# Designing a nanobody against ClpS

The target is ClpS from Bacteroidota, an adaptor for the ATP-dependent Clp protease. The binder is a 125-residue nanobody, numbered sequentially rather than by an antibody scheme.

Target sequence: MSSTTPLKQRKAKTIAAIPFYLMVYNDDINTFDYVIKTLMEVCGHELPQATQCTYLIHYKGSCSVKEGAYHELLPIKELLFSKGLCAGLST

Starting nanobody: QVQLQESGGGLVQAGGSLRLSCAASGHTFSIIANGWFRQAPGKEREFVGAIRVRDGRTSYADSVKDRFTISRDNAKNTVYLEMNNLKPEDTAVYYCAADVYVRGGRRGPHTINYWGQGTQVTVSS

Co-folded model of the target and the binder:
């Protein structure tokens, strides 16, 4: 029997899937509380994560708020943008 | 700001091949990724594949893996979808997308997702 699991290993390129990062950038318009609330609602962050990301957005200019496949992140990016955050995909 | 134009669609027999093109014009030097999507009649739009401009790496939906190849000519700002061993279930309108980084004036940086108007691919059995 194989030392690997060929069916599971189908080189389905799970590693070849290109990871994208959903970024939120600083905008100087939105309050800390609003950004925190929006990250929790849209990205599913717990309060500590949303708070840390919000600080990084403000003080470092941006933070990766979610990682995933291209097509999974696109609608989330659009939702963040519609709620007034500067959101984008990054690689 | 960025306009996308798909071409290369048409009617092809099952087992055949077709190459779609998506030419970008406008402020194209900030494109960070391209995607291909398709929508069959009565169905939701589905992901076909994507290419990361930075390094040319690609990913594909399972249903088209090993039959479709995405490539990009950076000099022409054109992304391609090479479709081989086509099946009737590949019949759809194919859309290309581009994701463009914008430094963003008062709102700060972000990306904008642009779409073409689509090109029809019909695979007869």
């Amino acid at each position: 029997m194989s030392s690997t699991t060929p069916l599971k290993q189908r080189k389905a390129k799970t590693i070849a899937a290109i990871p994208f990062y959903l970024m939120v950038y600083n905008d100087d318009i939105n309050t800390f509380d609003y950004v925190i609330k929006t990250l929790m609602e849209v990205c599913g962050h717990e309060l500590p994560q949303a708070t840390q990301c919000t600080y990084l957005i403000h003080y470092k200019g941006s933070c990766s708020v979610k990682e995933g496949a291209y097509h999974e992140l696109l609608p989330i990016k659009e939702l963040l943008f519609s709620k007034g955050l500067c959101a984008g995909l990054s690689t | 700001q960025v306009q996308l134009q798909e071409s290369g669609g048409g009617l092809v027999q099952a087992g055949g091949s077709l190459r779609l093109s998506c030419a970008a014009s406008g402020h194209t030097f900030s494109i960070i990724a391209n995607g291909w999507f398709r929508q069959a009649p009565g169905k939701e739009r589905e992901f076909v594949g994507a290419i990361r401009v930075r390094d040319g790496r690609t990913s594909y939906a399972d249903s088209v893996k090993d039959r479709f190849t995405i490539s990009r000519d950076n000099a022409k700002n054109t992304v391609y979808l090479e479709m081989n061993n086509l099946k009737p279930e590949d019949t759809a309108v194919y859309y290309c997308a581009a994701d463009v980084y914008v430094r963003g004036g008062r709102r700060g940086p972000h990306t904008i997702n642009y779409w073409g108007q689509g090109t029809q691919v019909t695979v007869s059995s």

The site on the target combines helical residues (including Y70, H71, L74, K77 and F81), strand residues (F20, Y25 and A87 to L89) and loop residues (including I18, P19, C86 and T91).

All structures and effects on binding described here are computed, not measured. Each candidate is made from the best design so far, called the reference, and compared with it.

## 1. Position 58

Q: What does T to I at position 58, in CDR2, do?

A: It ranks worse. The binder's T58 only grazes target A16 and I18, and isoleucine grazes just I18. The extra bulk finds no real packing, while binder Y101 loses its contact with target Y25. The starting design remains the reference.

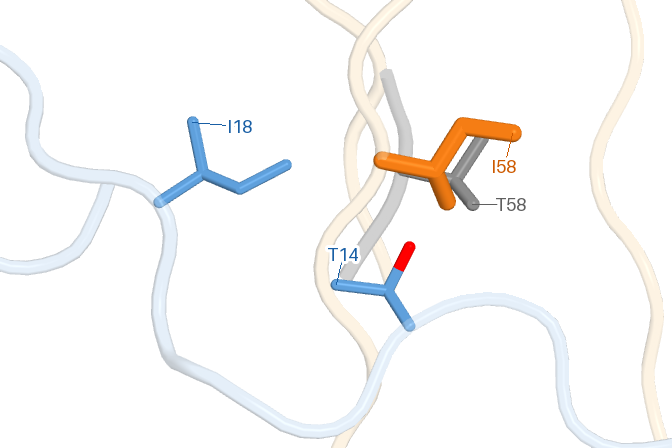
T to I at position 58 near target T14 and I18, with the old side chain gray, the new one orange and target residues blue. These views use one predicted model apiece and draw its polar contacts as dashes; the discussion ignores those that don't recur across predictions.

## 2. Position 32

Q: How does I to L at position 32, in CDR1, fare?

A: The result is a large predicted loss, and the mutation is dropped. The binder's I32 rests against target L89, but with leucine no reliable complex is modelled. Both side chains are hydrophobic and equal in size, so branching may matter here.

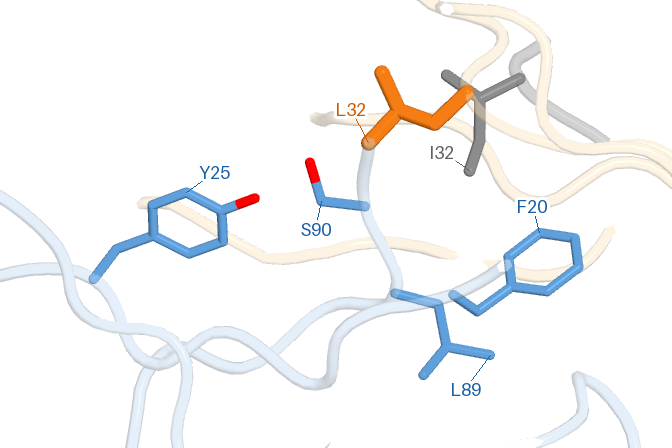
I to L at position 32, with target F20, Y25, L89 and S90.

## 3. Position 58

Q: What about T to A at position 58?

A: This is a predicted gain, and it becomes the reference. Alanine only brushes target T14 and I18, and the binder loses packing from Y101 to target Y25 and from H110 to target F81. The contacts do not explain the gain, though a small residue may sit more easily at this edge.

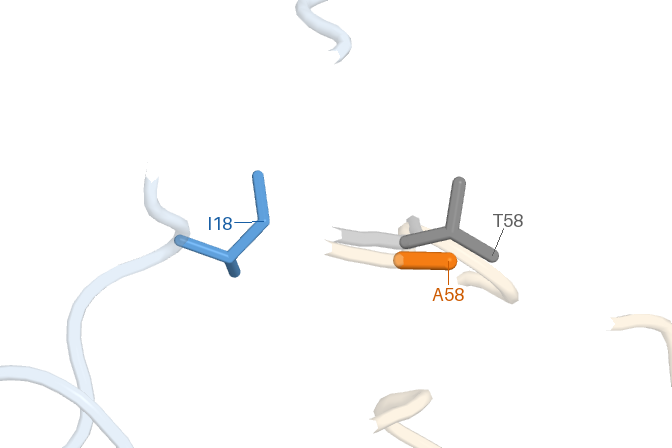
T to A at position 58, beside target I18.

## 4. Position 32

Q: What follows from I to K at position 32?

A: It ranks far worse and is discarded. Lysine gives up the packing on target L89 and scarcely reaches T91. Binder Y101 and H110 regain their contacts, and R107 hydrogen-bonds to the backbone of target F81, but these apparently cannot offset replacing a hydrophobic contact with a charged side chain.

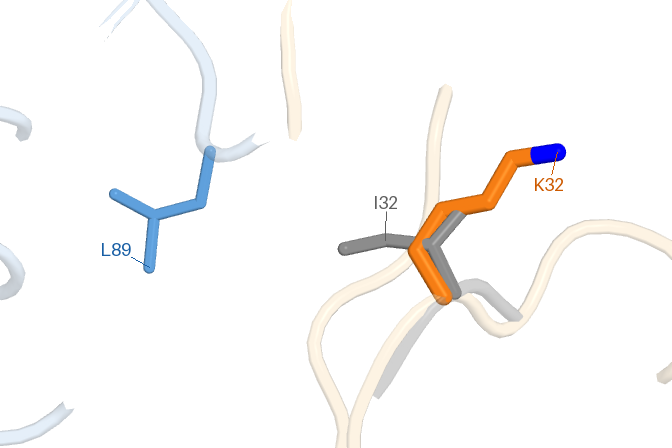
I to K at position 32, beside target L89.

## 5. Positions 59 and 111

Q: How do S to F at position 59 and T to W at position 111 fare together?

A: They bring a large predicted loss, with no dependable binding pose. In the reference, which stays, binder S59 in CDR2 touches target I18. T111 in CDR3 lies against target G88 and hydrogen-bonds with K77 and the backbones of A87 and L89. Aromatic rings could crowd either spot, so neither mutation can be singled out.

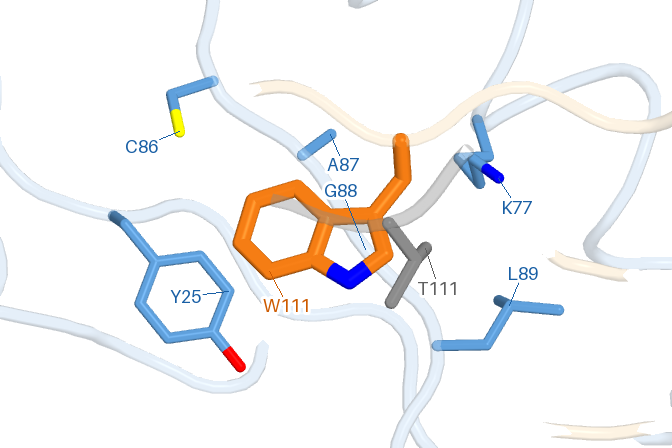
T to W at position 111, with target Y25, K77 and C86 to L89.

## 6. Positions 52 and 109

Q: What happens with R to L at position 52 and P to A at position 109?

A: The pair ranks far worse and is set aside, with no convincing complex. Binder R52 in CDR2 normally lies against target I18, F20 and T91 and hydrogen-bonds to the P19 backbone, while P109 in CDR3 meets target Y25. Leucine cannot make that bond and alanine lacks proline's rigid ring; either could contribute.

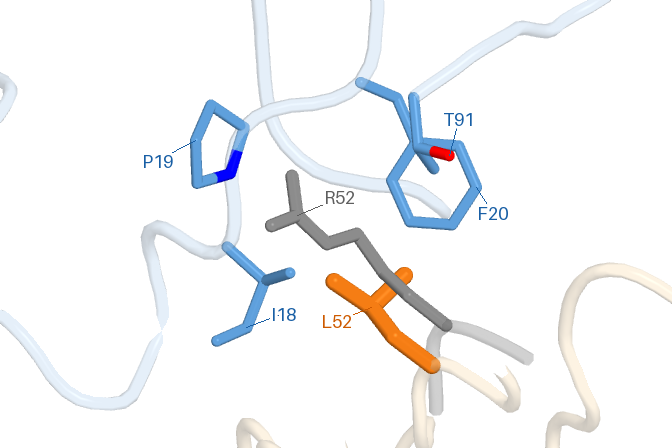
R to L at position 52, with target I18, P19, F20 and T91.

## 7. Position 54

Q: How does R to K at position 54, in CDR2, compare?

A: It ranks better and is carried forward. In the reference, binder R54 hardly reaches target T91, whereas lysine hydrogen-bonds to its backbone. Binder F47 also gains packing on target Y70, and H110 returns to target F81. The shorter side chain may place its positive charge more suitably.

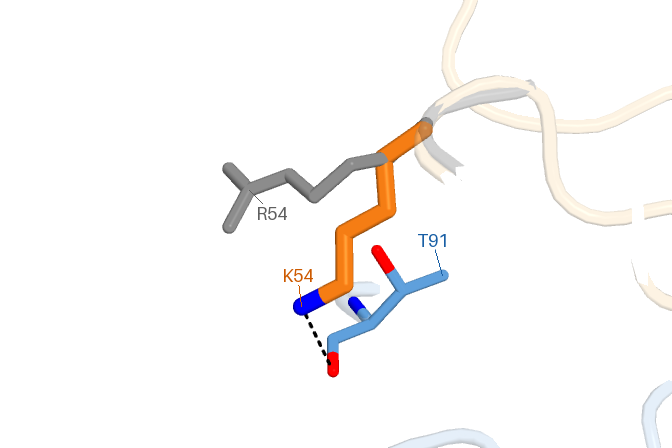
R to K at position 54, beside target T91.

## 8. Position 111

Q: What does T to L at position 111 do?

A: A large predicted loss follows, so threonine stays. The model no longer settles on a pose. Binder T111 sits against target G88 and pairs backbone to backbone with A87. Leucine is larger and has no hydroxyl, which probably upsets this close, hydrogen-bonded fit.

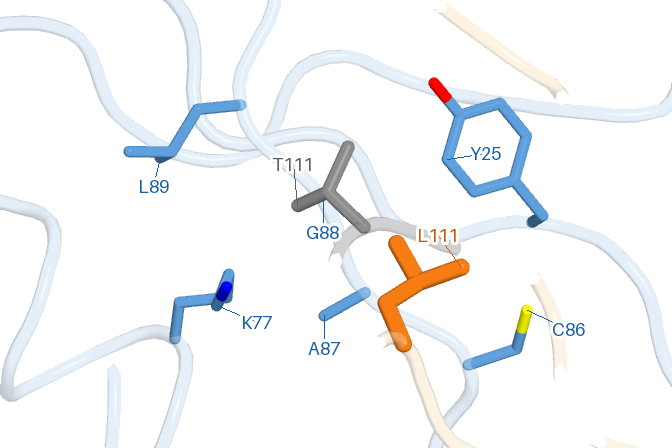
T to L at position 111, with target Y25, K77 and C86 to L89.

## 9. Positions 50 and 52

Q: What comes of A to F at position 50 with R to L at position 52?

A: This candidate ranks far worse, lacks a reliable pose and is dropped. Binder A50 in CDR2 already touches target Y70, so a ring might not fit. R52's bond to the target P19 backbone is removed too, and the effects cannot be separated.

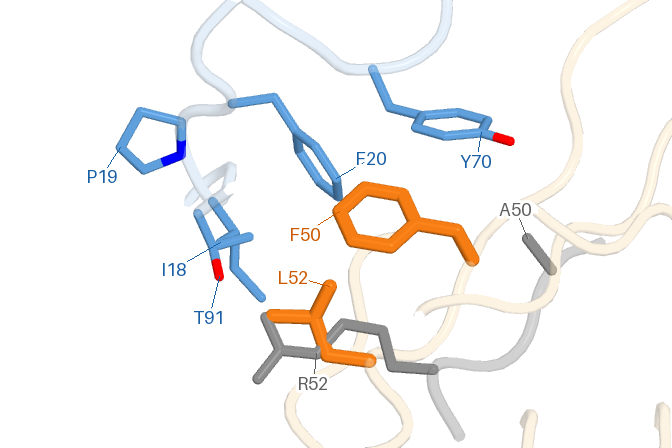
A to F at position 50 and R to L at position 52, with target I18, P19, F20, Y70 and T91.

## 10. Position 34

Q: How does N to F at position 34, in CDR1, turn out?

A: It is a predicted loss and is not kept. Binder N34 skims target Y70, but phenylalanine finds no lasting partner on the target. Binder D99 gains a salt bridge with target K77 while F47 loses Y70, suggesting that the ring shifts its neighbours without adding packing itself.

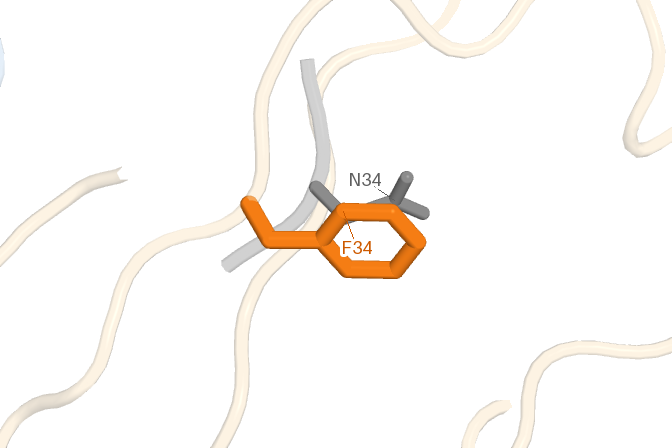
N to F at position 34, with no target residue near enough to draw.

## 11. Position 112

Q: What is the effect of I to Y at position 112, in CDR3?

A: It ranks far worse, leaving the reference unchanged. Binder I112 only brushes target K77, yet tyrosine yields no trustworthy complex. That faint contact does not explain the result; isoleucine may help shape the loop next to binder T111.

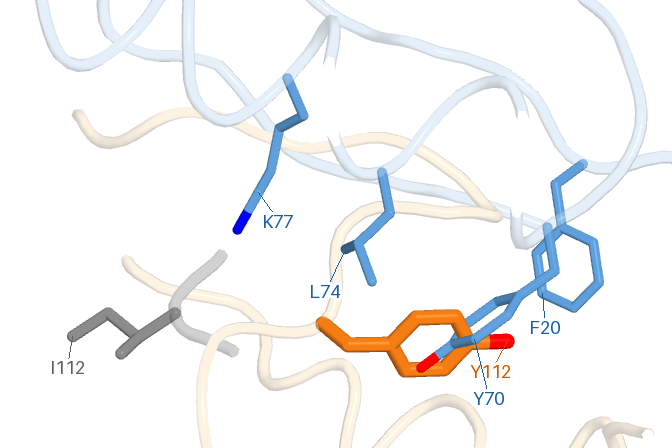
I to Y at position 112, laid onto the earlier design's pose, with target F20, Y70, L74 and K77.

## 12. Position 112

Q: And I to R at position 112?

A: The outcome is a predicted loss, so isoleucine stays. Arginine likewise just grazes target K77. Binder D99 gains a salt bridge to K77, and F47 loses target Y70. A long, positive side chain may support the loop less well and be unwelcome near lysine.

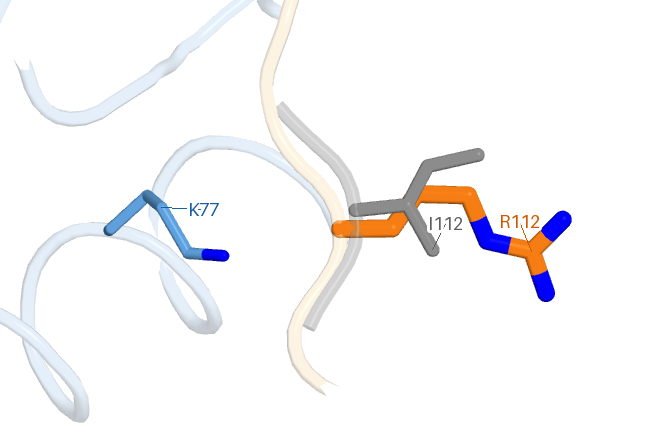
I to R at position 112, beside target K77.

## 13. Position 58

Q: What does A to L at position 58 change?

A: It ranks worse, and alanine is retained. Alanine grazes target I18, and leucine adds only a faint touch on A16. Binder D99 gains contacts with target K77 and L89, and T111 gains a hydrogen bond to K77, but both D99 and F47 leave target Y70. As with isoleucine, bulk here seems unhelpful.

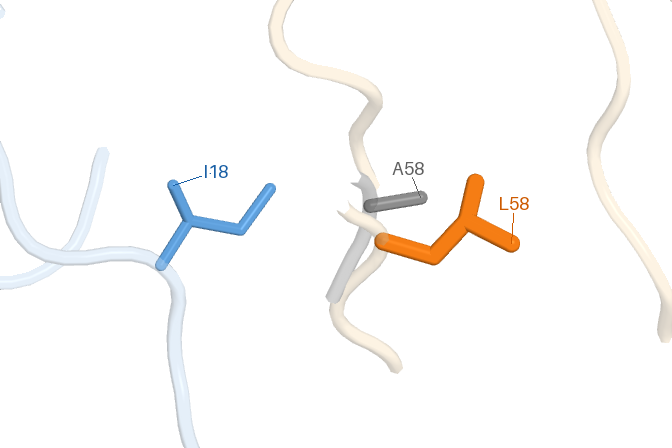
A to L at position 58, beside target I18.

## 14. Positions 32 and 52

Q: How do I to L at position 32 and R to G at position 52 combine?

A: They give a large predicted loss and are dropped. Binder L32 makes only slight contact with target L89, where isoleucine packs. G52 merely skims target F20 and T91, losing arginine's hold on I18 and P19. Both contact patches thin out, so either mutation may contribute.

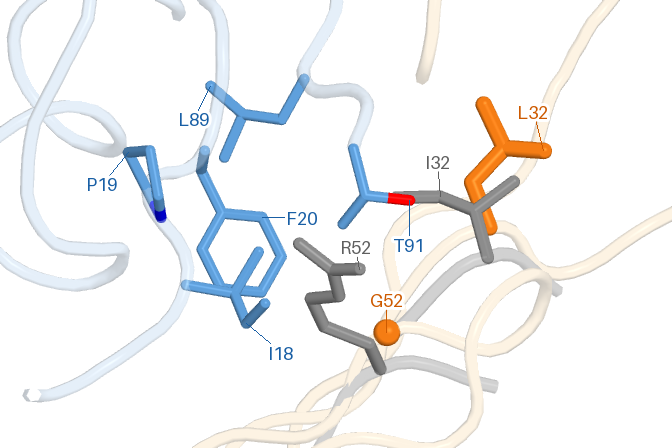
I to L at position 32 and R to G at position 52, with target I18, P19, F20, L89 and T91.

## 15. Position 52

Q: What about R to F at position 52 alone?

A: It ranks far worse, with no settled pose, so arginine stays. Phenylalanine offers hydrophobic surface for target I18 and F20, but its side chain cannot donate arginine's hydrogen bond to the P19 backbone. This spot seems to need a polar tip as well as packing.

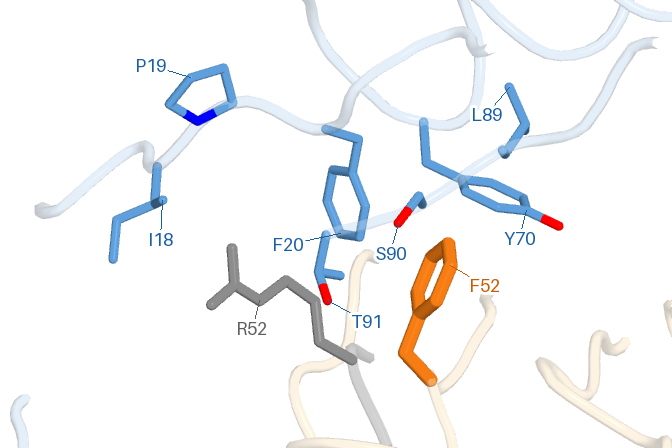
R to F at position 52, with target residues including I18, P19, F20 and T91.

## 16. Positions 32 and 113

Q: What results from I to Y at position 32 with N to L at position 113?

A: The predicted loss is large, no credible complex emerges, and neither mutation is kept. In the reference, binder I32 meets target L89, and N113 in CDR3 meets target L74. Position 32 is already known to be sensitive, so this says little about leucine at 113.

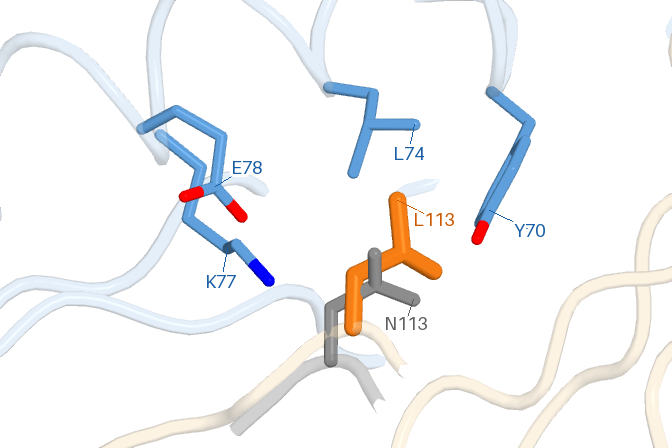
N to L at position 113, with target Y70, L74, K77 and E78.

## 17. Position 52

Q: How does R to Y at position 52 fare?

A: This candidate ranks far worse and is discarded, its pose unresolved. Tyrosine can donate a hydrogen bond, but its rigid ring probably cannot follow arginine's path along target I18, F20 and T91 to the P19 backbone. Lost charge may matter too.

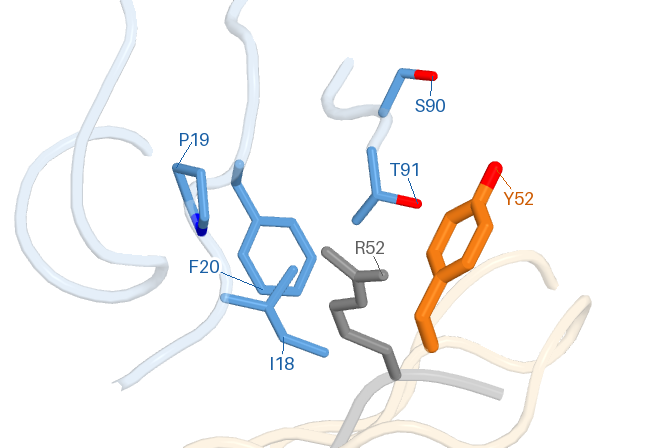
R to Y at position 52, with target I18, P19, F20, S90 and T91.

## 18. Positions 33 and 110

Q: What do A to V at position 33 and H to Y at position 110 do together?

A: They yield a predicted gain and become the reference. Each keeps its partners: binder V33 in CDR1 meets target F20 and Y70, and Y110 in CDR3 meets target F81 and C86. Binder D99 trades its hydrogen bond to target Y70 for a K77 salt bridge and packing on L89. Binder G108 gains a backbone hydrogen bond with target N26, while F47 and A50 lose Y70. Slightly larger side chains may fill these hydrophobic patches better, but neither mutation is tested alone.

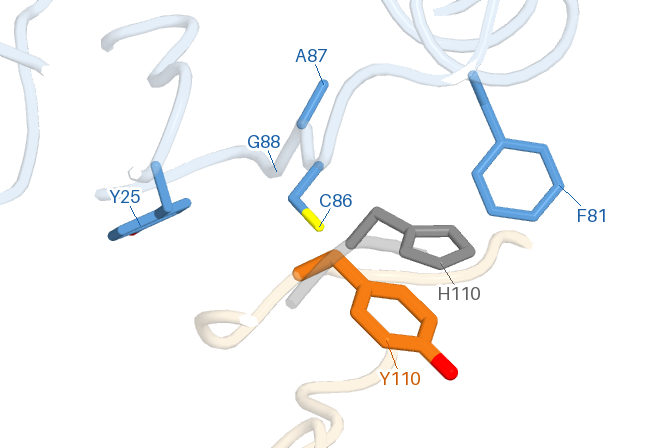
H to Y at position 110, with target Y25, F81, C86, A87 and G88.

## The resulting design

Candidate 18 is the best overall, carrying V33, K54, A58 and Y110. It ranks far better than the start, and its interface is predicted with confidence.

Final nanobody: QVQLQESGGGLVQAGGSLRLSCAASGHTFSIIVNGWFRQAPGKEREFVGAIRVKDGRASYADSVKDRFTISRDNAKNTVYLEMNNLKPEDTAVYYCAADVYVRGGRRGPYTINYWGQGTQVTVSS

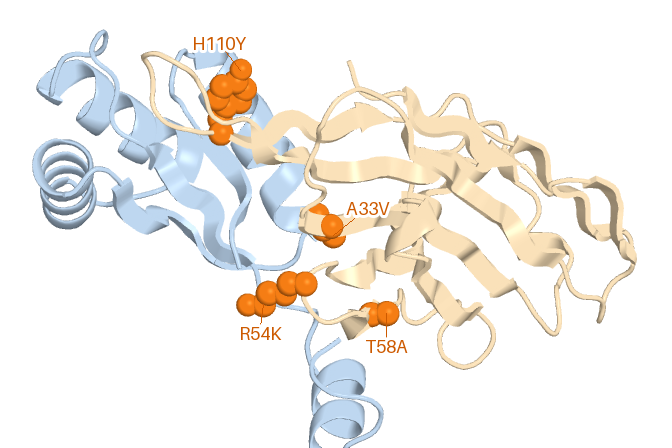
The final complex, with the target pale blue, the binder pale orange and side chains that differ from the start as orange spheres.

## What this target wants

The predictions favor keeping three binder residues: I32 for its hydrophobic fit to target L89, R52 for its long reach across I18 and F20 to the P19 backbone, and small, polar T111 against the A87 to L89 strand.

Around these, they favor lysine at 54 beside target T91, alanine at 58, and V33 together with Y110 against the target's aromatic patches. In the final model, binder F37, F47, N113 and W115 cover the helix bearing target Y70, H71 and L74, and acidic D99 pairs with K77, although that salt bridge also appears in candidates that rank worse.

The predictions argue against rings in place of R52, leucine or lysine at 32, leucine at 111, phenylalanine at 34, bulk at 58, and tyrosine or arginine at 112. Every predicted gain here comes from modest changes that leave the central contacts intact.